# Reshaping a minibinder against a DUF6285 domain-containing protein

The surface covered by the binder was largely helical, a stretch of leucines, isoleucines and aromatic side chains interspersed with polar and charged groups. It belonged to a DUF6285 domain-containing protein from Gammaproteobacteria, and the binder was a three-helix miniprotein of 75 residues.

Target sequence: MYSAPPHAQEMISALSRFIRNDVIPQLQPYQQFQSKVAINLLEILRREFHSRGEISERQRQRLQRILDSEVDDLAQLNSQLLDKLRGGDVTCTDMLVKRHIQQSLEENLSISNPRWLEPY

Starting binder: PDFLSDSDDRELRSALKIVLRALRDGDVDEKQIRSLREALADFKRFAKKHGPLFGPVIDSFATLFELAFELITSS

The predicted pose of the binder on its target:
């Protein structure tokens, strides 16, 4: 539950800027590498806090439509889709399923590695 | 807490590119299917290794990889 001021995303951004701008220039090369890894972790967390709720809701709604299901749990919906694919009830020609999986991969990538979504 | 090494990041990025290209193009041969199967195994291993730290993000990726693999390999 995120209810504290300042917003968690703003606090993470401030930490990232401090480490990048004020700390890293003072460090030896091996410490610079470790600090850049820490910044990547903070940026992933920032995007998680910012986007996960909205992304999960979109993925849930698409799956509920595809599966004609009232289940709210995303993990359960994904398990239902997997079972239908393995059982042959849904095939590779189902464009809604194909688009949903592609969109879901891109949505999750926007949290973990958004630069991979850039053209080129 | 540990973060993905450069080699782990490169490996995951490569696996993701293979999956996305296969979904987009839809033309996948047996060599590409083996690569997809290996990529799925890699994601499951990484999700197990890093789950305490980034579980929801990594698990969600591994789940989507499994769905993509089943879709691409189903007839």
């Amino acid at each position: 539950m995120y209810s504290a001021p300042p917003h968690a995303q703003e606090m993470i951004s401030a930490l990232s800027r401090f480490i990048r701008n004020d700390v890293i220039p003072q460090l030896q090369p091996y410490q610079q590498f470790q600090s850049k890894v820490a910044i990547n972790l903070l940026e992933i967390l920032r995007r998680e806090f910012h986007s996960r709720g909205e992304i999960s809701e979109r993925q849930r709604q698409r799956l509920q439509r595809i599966l004609d299901s009232e289940v709210d749990d995303l993990a359960q919906l994904n398990s239902q889709l997997l079972d239908k694919l393995r059982g042959g009830d849904v095939t590779c020609t189902d464009m809604l399923v194909k688009r949903h999986i592609q969109q879901s991969l891109e949505e999750n990538l926007s949290i973990s590695n958004p630069r991979w979504l850039e053209p080129y | 807490p540990d973060f993905l090494s450069d080699s782990d990041d490169r490996e995951l990025r490569s696996a993701l590119k293979i999956v996305l290209r296969a979904l987009r193009d839809g033309d996948v041969d047996e060599k590409q299917i083996r690569s997809l199967r290996e990529a799925l195994a890699d994601f499951k291993r990484f999700a197990k290794k890093h789950g305490p730290l980034f579980g929801p993000v990594i698990d969600s990726f591994a789940t989507l990889f499994e769905l993509a693999f089943e879709l691409i390999t189903s007839s």

All structures and effects described here came from computation, and none was measured experimentally. Each step was built on the template, meaning the best design up to that point, and compared with it.

## Step 1: F61I

Binder F61, in helix 3, lay against target L105, N108 and L109. F61I was expected to raise affinity and became the template. Isoleucine kept N108 and L109 but gave up L105, while binder L4 and D9 picked up target W116. The smaller side chain may have let the binder settle differently.

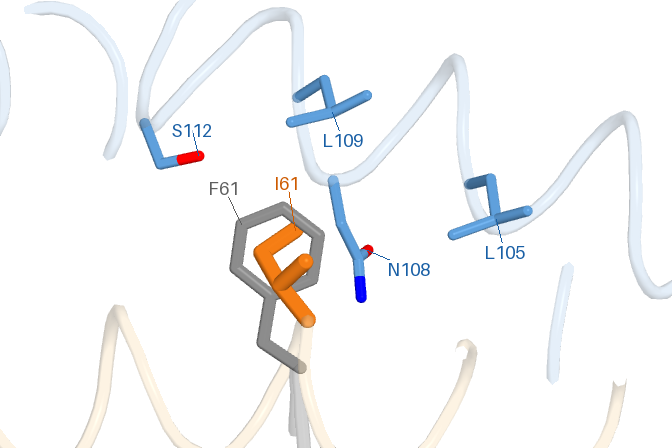
F61I beside target L105, N108 and L109, with the old side chain gray, the new one orange and target residues blue. These views use one predicted model apiece and draw its polar contacts as dashes; the discussion ignores those that don't recur across predictions.

## Step 2: L67A

Further along helix 3, L67 sat among target L81, L82 and I101. Shortening it to alanine weakened predicted affinity, and the leucine stayed. Alanine only grazed the surface, and neighboring binder residues lost contacts too, probably because a methyl group left this hydrophobic site underfilled.

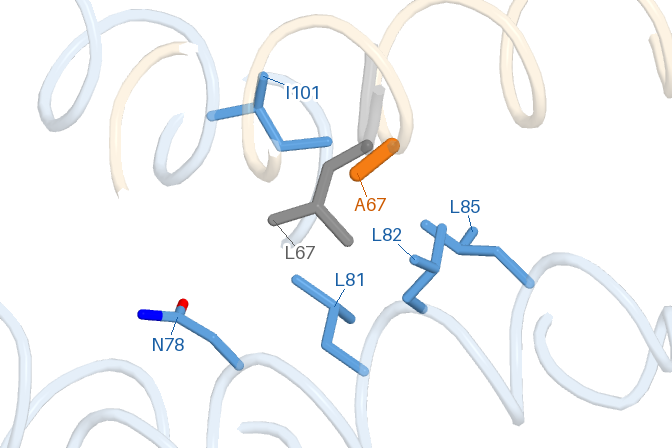
L67A with target L81, L82, L85 and I101.

## Step 3: L71R

One turn on, binder L71 rested against target L85, V97, K98 and I101. Once arginine was introduced, the design became a far weaker binder in the prediction and was dropped. The complex could not be modeled reliably, but a charged group would plausibly be costly among these mostly aliphatic neighbors.

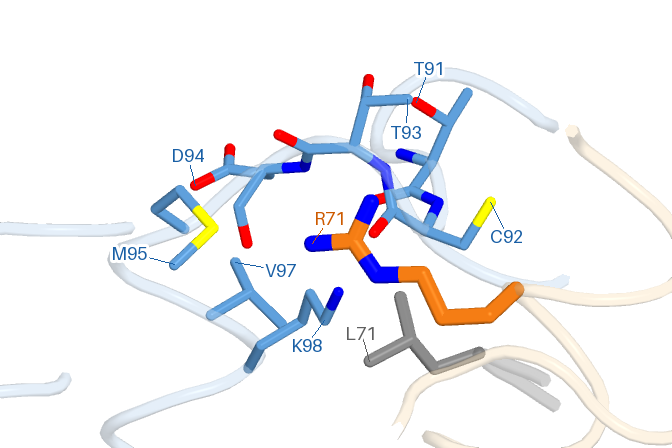
L71R, laid onto the earlier design's pose, near target V97 and K98.

## Step 4: L23Y

Binder L23, in helix 1, leaned on target Q102. Modeling suggested that with tyrosine the binder lost much of its affinity, so the template stood. No trustworthy placement emerged, which leaves crowding by the ring as only a guess.

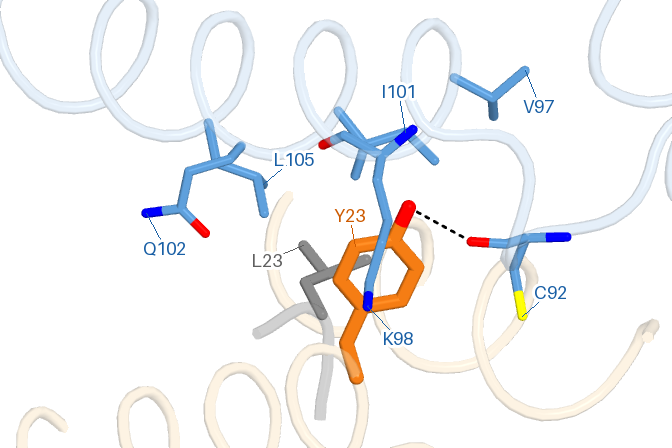
L23Y with target K98, I101, Q102 and L105.

## Step 5: F54R

Binder F54, in helix 2, contacted target L41. The F54R variant's predicted engagement with the target faded, and it was set aside. Arginine still reached L41, so the contacts explained little, although a flexible, charged chain may be a poorer partner for leucine than a phenyl ring.

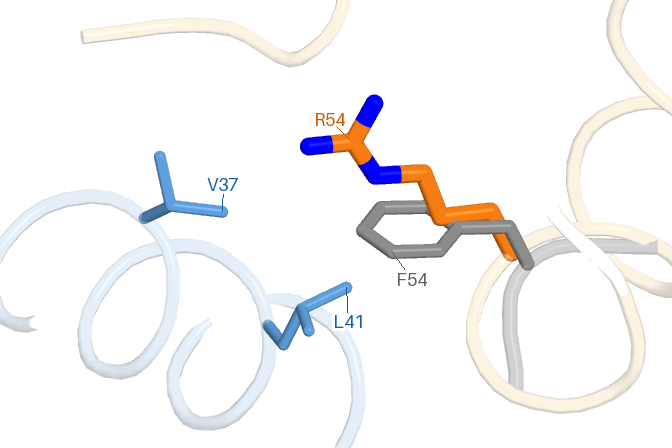
F54R beside target V37 and L41.

## Step 6: E70D

Binder E70, in helix 3, lay along target L82, L85 and R86 and formed a salt bridge with that arginine. E70D was expected to lower affinity sharply and was not kept. The variant's position on the target was uncertain. Aspartate has the same charge, so the likelier problems were its shorter reach and poorer helix propensity.

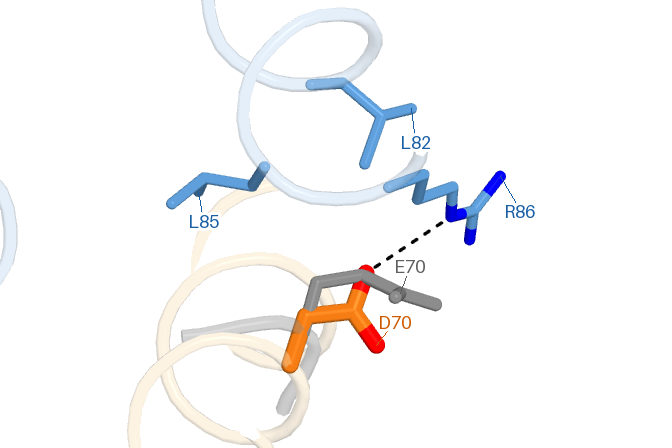
E70D with target L82, L85 and R86.

## Step 7: E70M

The same glutamate, with its bridge to target R86, was next replaced by methionine. This weakened predicted affinity, though less severely, and E70 remained. Methionine touched the same residues but could not form the salt bridge. Together, the two variants suggested that both length and charge mattered here.

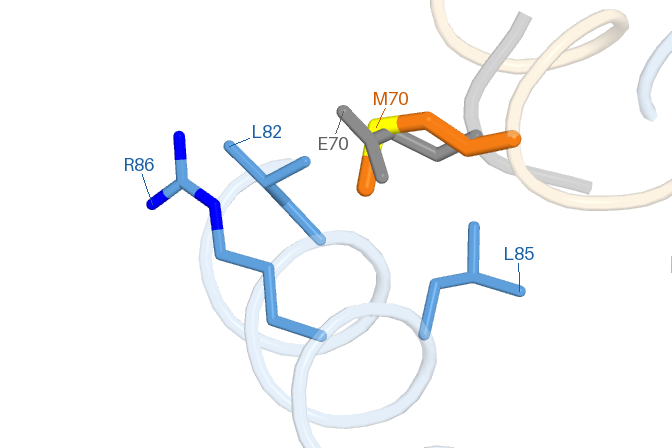
E70M with target L82, L85 and R86.

## Step 8: F3S

In the binder's N-terminal loop, F3 touched target I44. With serine there, the design was predicted to be a much weaker binder and was discarded. Serine made no lasting contact, and binder P1 left target K36. In this version of the loop, the ring may have served as a tether.

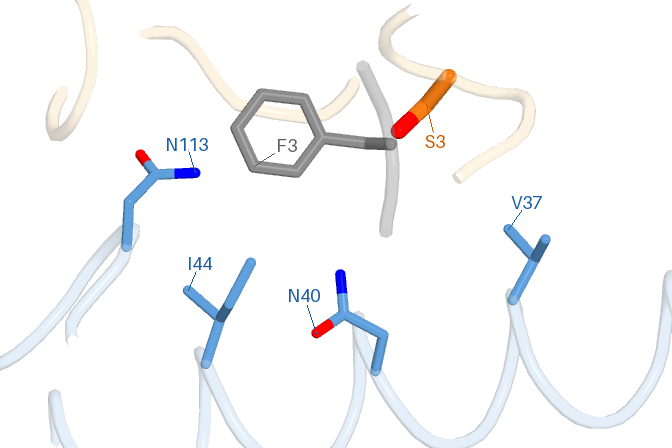
F3S near target V37, N40 and I44.

## Step 9: L64D

Binder L64, midway along helix 3, lay against target S104, L105 and N108. Modeling suggested that the binder gained affinity upon L64D, which became the template. Aspartate stayed against S104 and L105 and added hydrogen bonds to S104, N108 and the L105 backbone. The leucine had apparently been covering polar groups that a short carboxylate could satisfy.

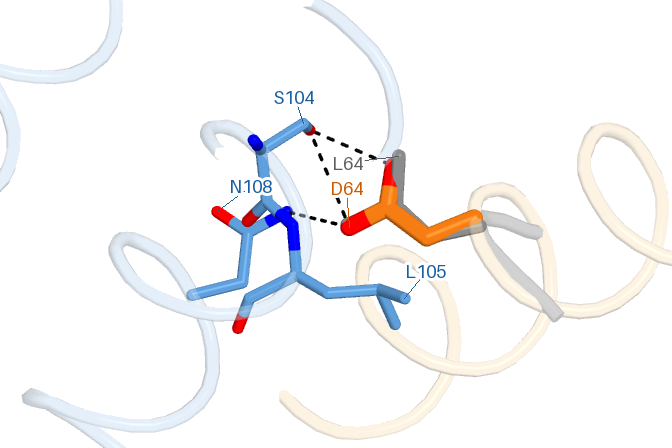
L64D with target S104, L105 and N108.

## Step 10: L16K

Binder L16, in helix 1, contacted target L109 and W116. With lysine, modeled engagement faded, and the leucine was retained. Lysine reached both partners, but binder L4 and D9 lost their hold on W116. A charge in this hydrophobic spot probably unsettled the arrangement around the tryptophan.

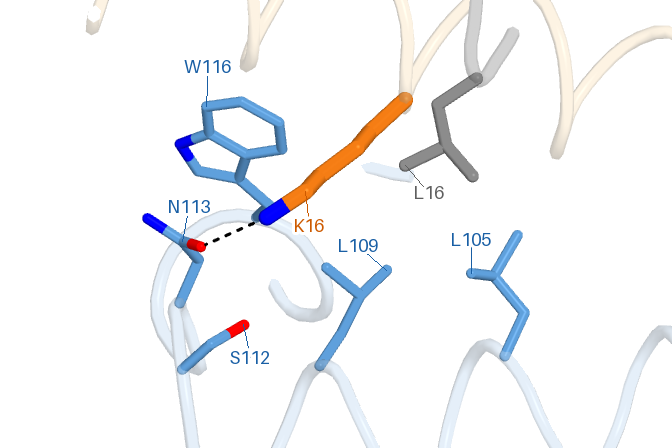
L16K with target L109 and W116.

## Step 11: D9E

Earlier in helix 1, D9 touched target W116 and hydrogen-bonded to it. D9E was expected to raise affinity and was carried forward. Glutamate made the same contacts, and binder P1 returned to target K36. The cause was not obvious, though extra reach or better helix propensity could have helped.

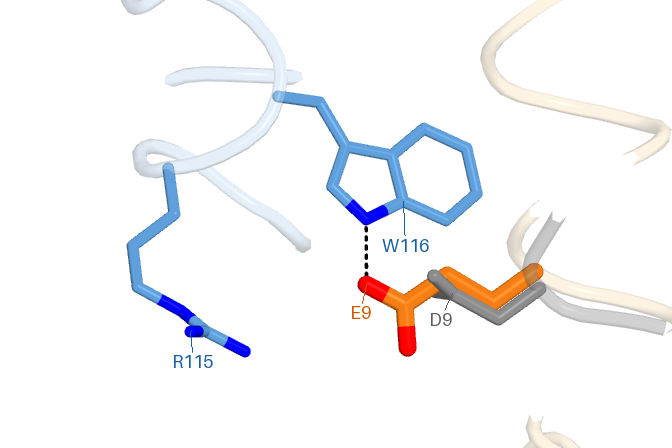
D9E beside target R115 and W116.

## Step 12: D2S+F3G+L12M+L20R

These replacements were made together. In the binder's loop, D2 hydrogen-bonded to target N40 and F3 touched target I44. In helix 1, L12 lay against target W116, while L20 only brushed target Q102 and L105. The combination improved predicted affinity and became the template.

S2 and G3 made only glancing contacts, M12 stayed on W116, and R20 formed a salt bridge with target E106. Binder F54 moved from target L41 to N113, and the backbone of binder R24 gained a hydrogen bond to target K98. The salt bridge was a plausible contributor, but no single replacement could be credited. Since F3S alone had been so costly, the need for a ring at position 3 seemed to depend on the rest of the design.

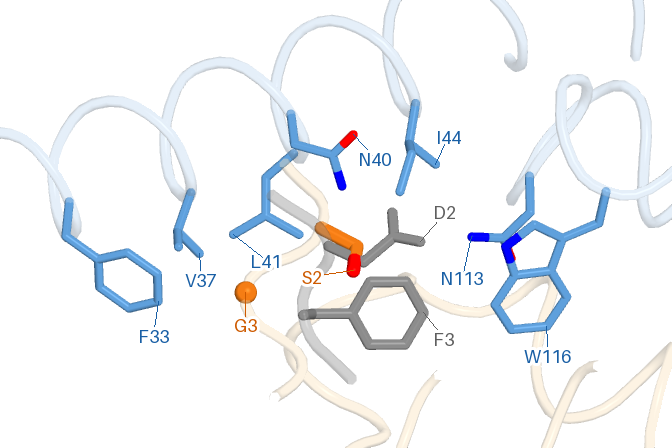
D2S+F3G near target F33, V37, N40 and I44.

## Step 13: R24Y

Binder R24, in helix 1, held target K98 through that backbone hydrogen bond. Once tyrosine was introduced, the design became a weaker binder in the model, so arginine stayed. Y24 merely skimmed target K98 and Q102, and the bond was gone. Because it involved the main chain, the ring presumably acted indirectly, by shifting this part of the helix.

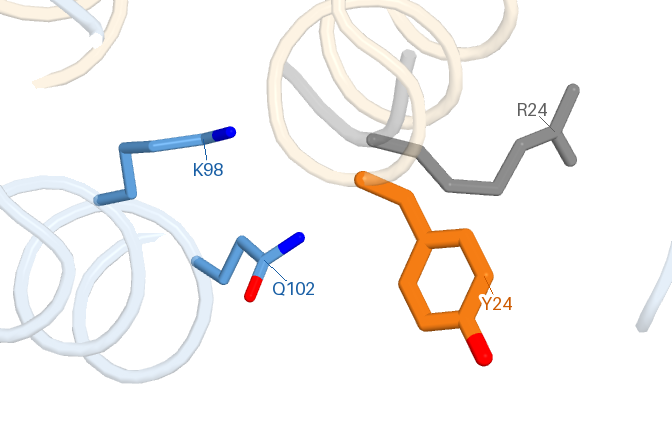
R24Y beside target K98 and Q102.

## Step 14: V57E

Binder V57, early in helix 3, touched target N108, I111 and S112. Modeling suggested a gain in affinity upon V57E, which joined the template. Glutamate kept N108 and I111 and reached target E48, while binder F46 gained contact with target W116. Bringing two acids together would normally be unfavorable, so the contacts did not fully explain the gain. Glutamate's greater helix propensity may have contributed.

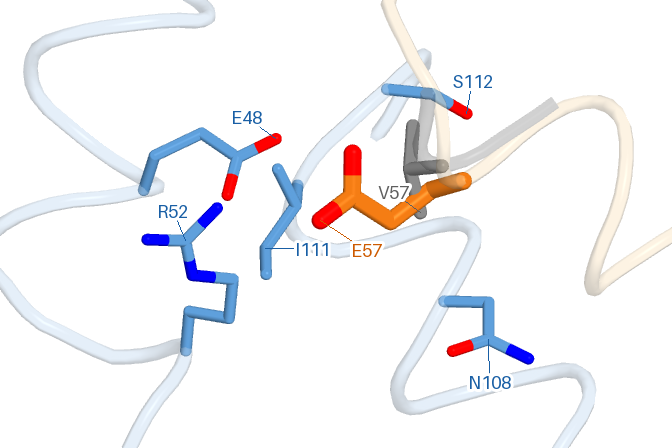
V57E with target E48, R52, N108 and I111.

## Step 15: E9A

By now binder E9 formed a salt bridge with target R115 as well as touching and hydrogen-bonding to W116. The E9A variant's predicted engagement faded, and glutamate was kept. Alanine had no consistent partner on the target. As alanine also favors helices, the glutamate's value probably lay largely in its carboxylate and reach.

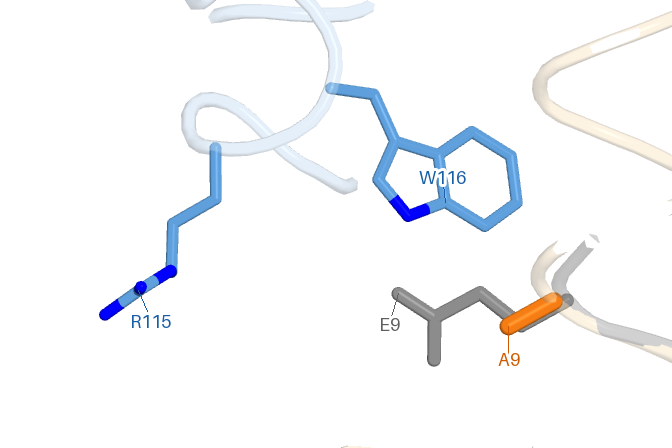
E9A beside target R115 and W116.

## Step 16: L67Y

Binder L67 now contacted target L81, L82, L85 and I101. L67Y was expected to lower affinity greatly and was rejected. Tyrosine hydrogen-bonded to target N78 but lost L81 and L85, and binder R13, R24 and F46 all lost contacts elsewhere. The ring may have levered the binder out of position. With alanine also disfavored, this site appeared selective for size.

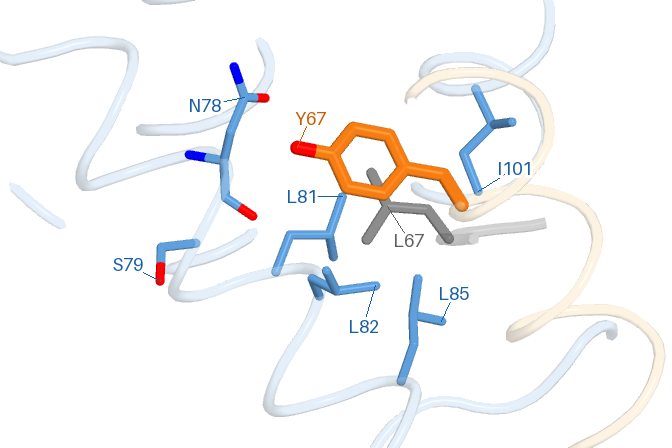
L67Y with target N78, L81, L82, L85 and I101.

## Step 17: L16I

Binder L16, still against target L109 and W116, was replaced by isoleucine. This left predicted affinity about as it was, and the template did not change. Both contacts survived, and binder R20 and I61 picked up target L105. Set beside L16K, the result suggested that hydrophobic character mattered more than branching.

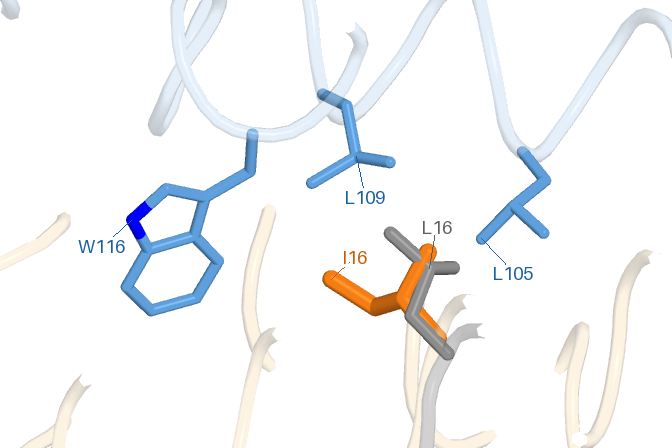
L16I with target L105, L109 and W116.

## Step 18: S74V

Near the end of helix 3, binder S74 just grazed target L85. With valine, the design was predicted to be neither a tighter nor a weaker binder, and serine stayed. Valine made fuller contact with L85, but this peripheral patch apparently offered little.

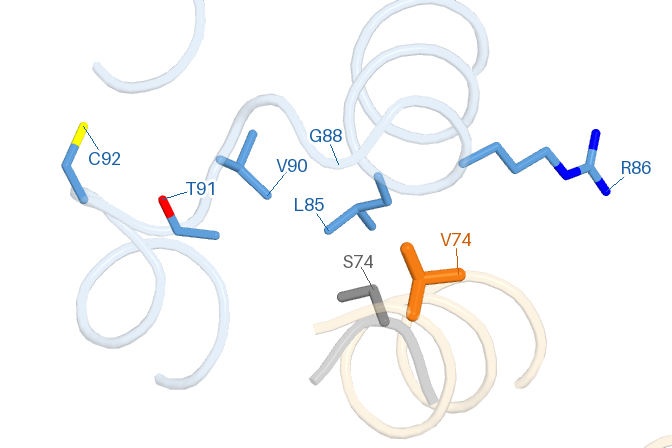
S74V near target L85, R86 and V90.

## Step 19: P52Y

Binder P52, in helix 2, had only a faint contact with target L41. Modeling suggested that the binder roughly retained its affinity upon P52Y, which was not adopted. Tyrosine remained just as marginal, probably too far out to matter, although the backbone of binder F54 gained a hydrogen bond to target S112.

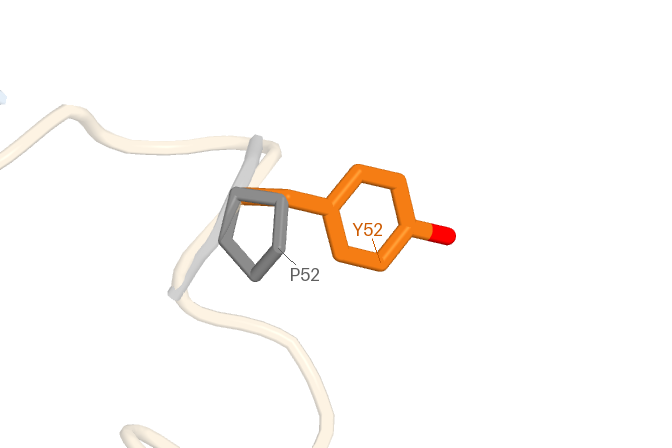
P52Y, with no target residue close enough to be drawn.

## The final design

The best design was the template from step 14, carrying D2S+F3G+D9E+L12M+L20R+V57E+F61I+L64D. Its interface was modeled with confidence, and it was predicted to bind far better than the starting binder.

Final binder: PSGLSDSDEREMRSALKIVRRALRDGDVDEKQIRSLREALADFKRFAKKHGPLFGPEIDSIATDFELAFELITSS

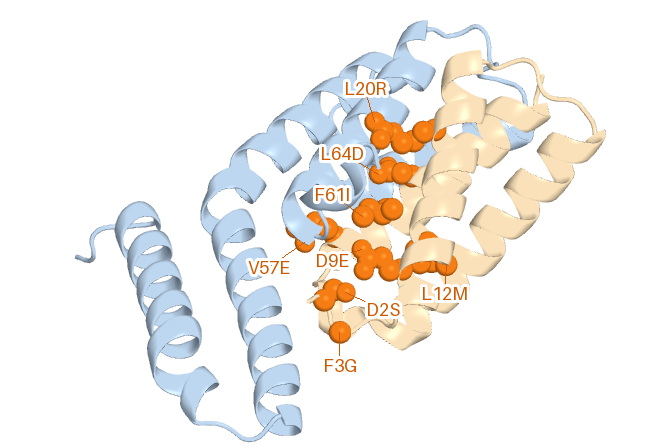
The final complex, with the target pale blue, the binder pale orange and the side chains that differ from the start as orange spheres.

## What this target wants from a binder

The predictions favored an interface carried by helices 1 and 3. Binder L67 and L71 covered the hydrophobic patch around target L81, L85 and I101, and leucine beat every alternative tried at these positions and at 23. Position 16, against target L109 and W116, accepted leucine or isoleucine. Isoleucine was preferred to phenylalanine at 61, and phenylalanine to arginine at 54.

Polar partners called for side chains of matching length: aspartate at 64 for target S104 and N108, glutamate at 70 for target R86, and glutamate at 9 for target R115 and W116. Arginine was preferred to tyrosine at 24, and glutamate to valine at 57, for less clear reasons. R20 paired with target E106, though its contribution was never isolated.

The models argued against positive charges at 16 and 71, tyrosine at 23 or 67, alanine at 67, and removing the carboxylate at 9 or 70 or shortening it at either. F3 was dispensable only alongside other replacements, and the larger side chains tried at 52 and 74 brought no predicted benefit.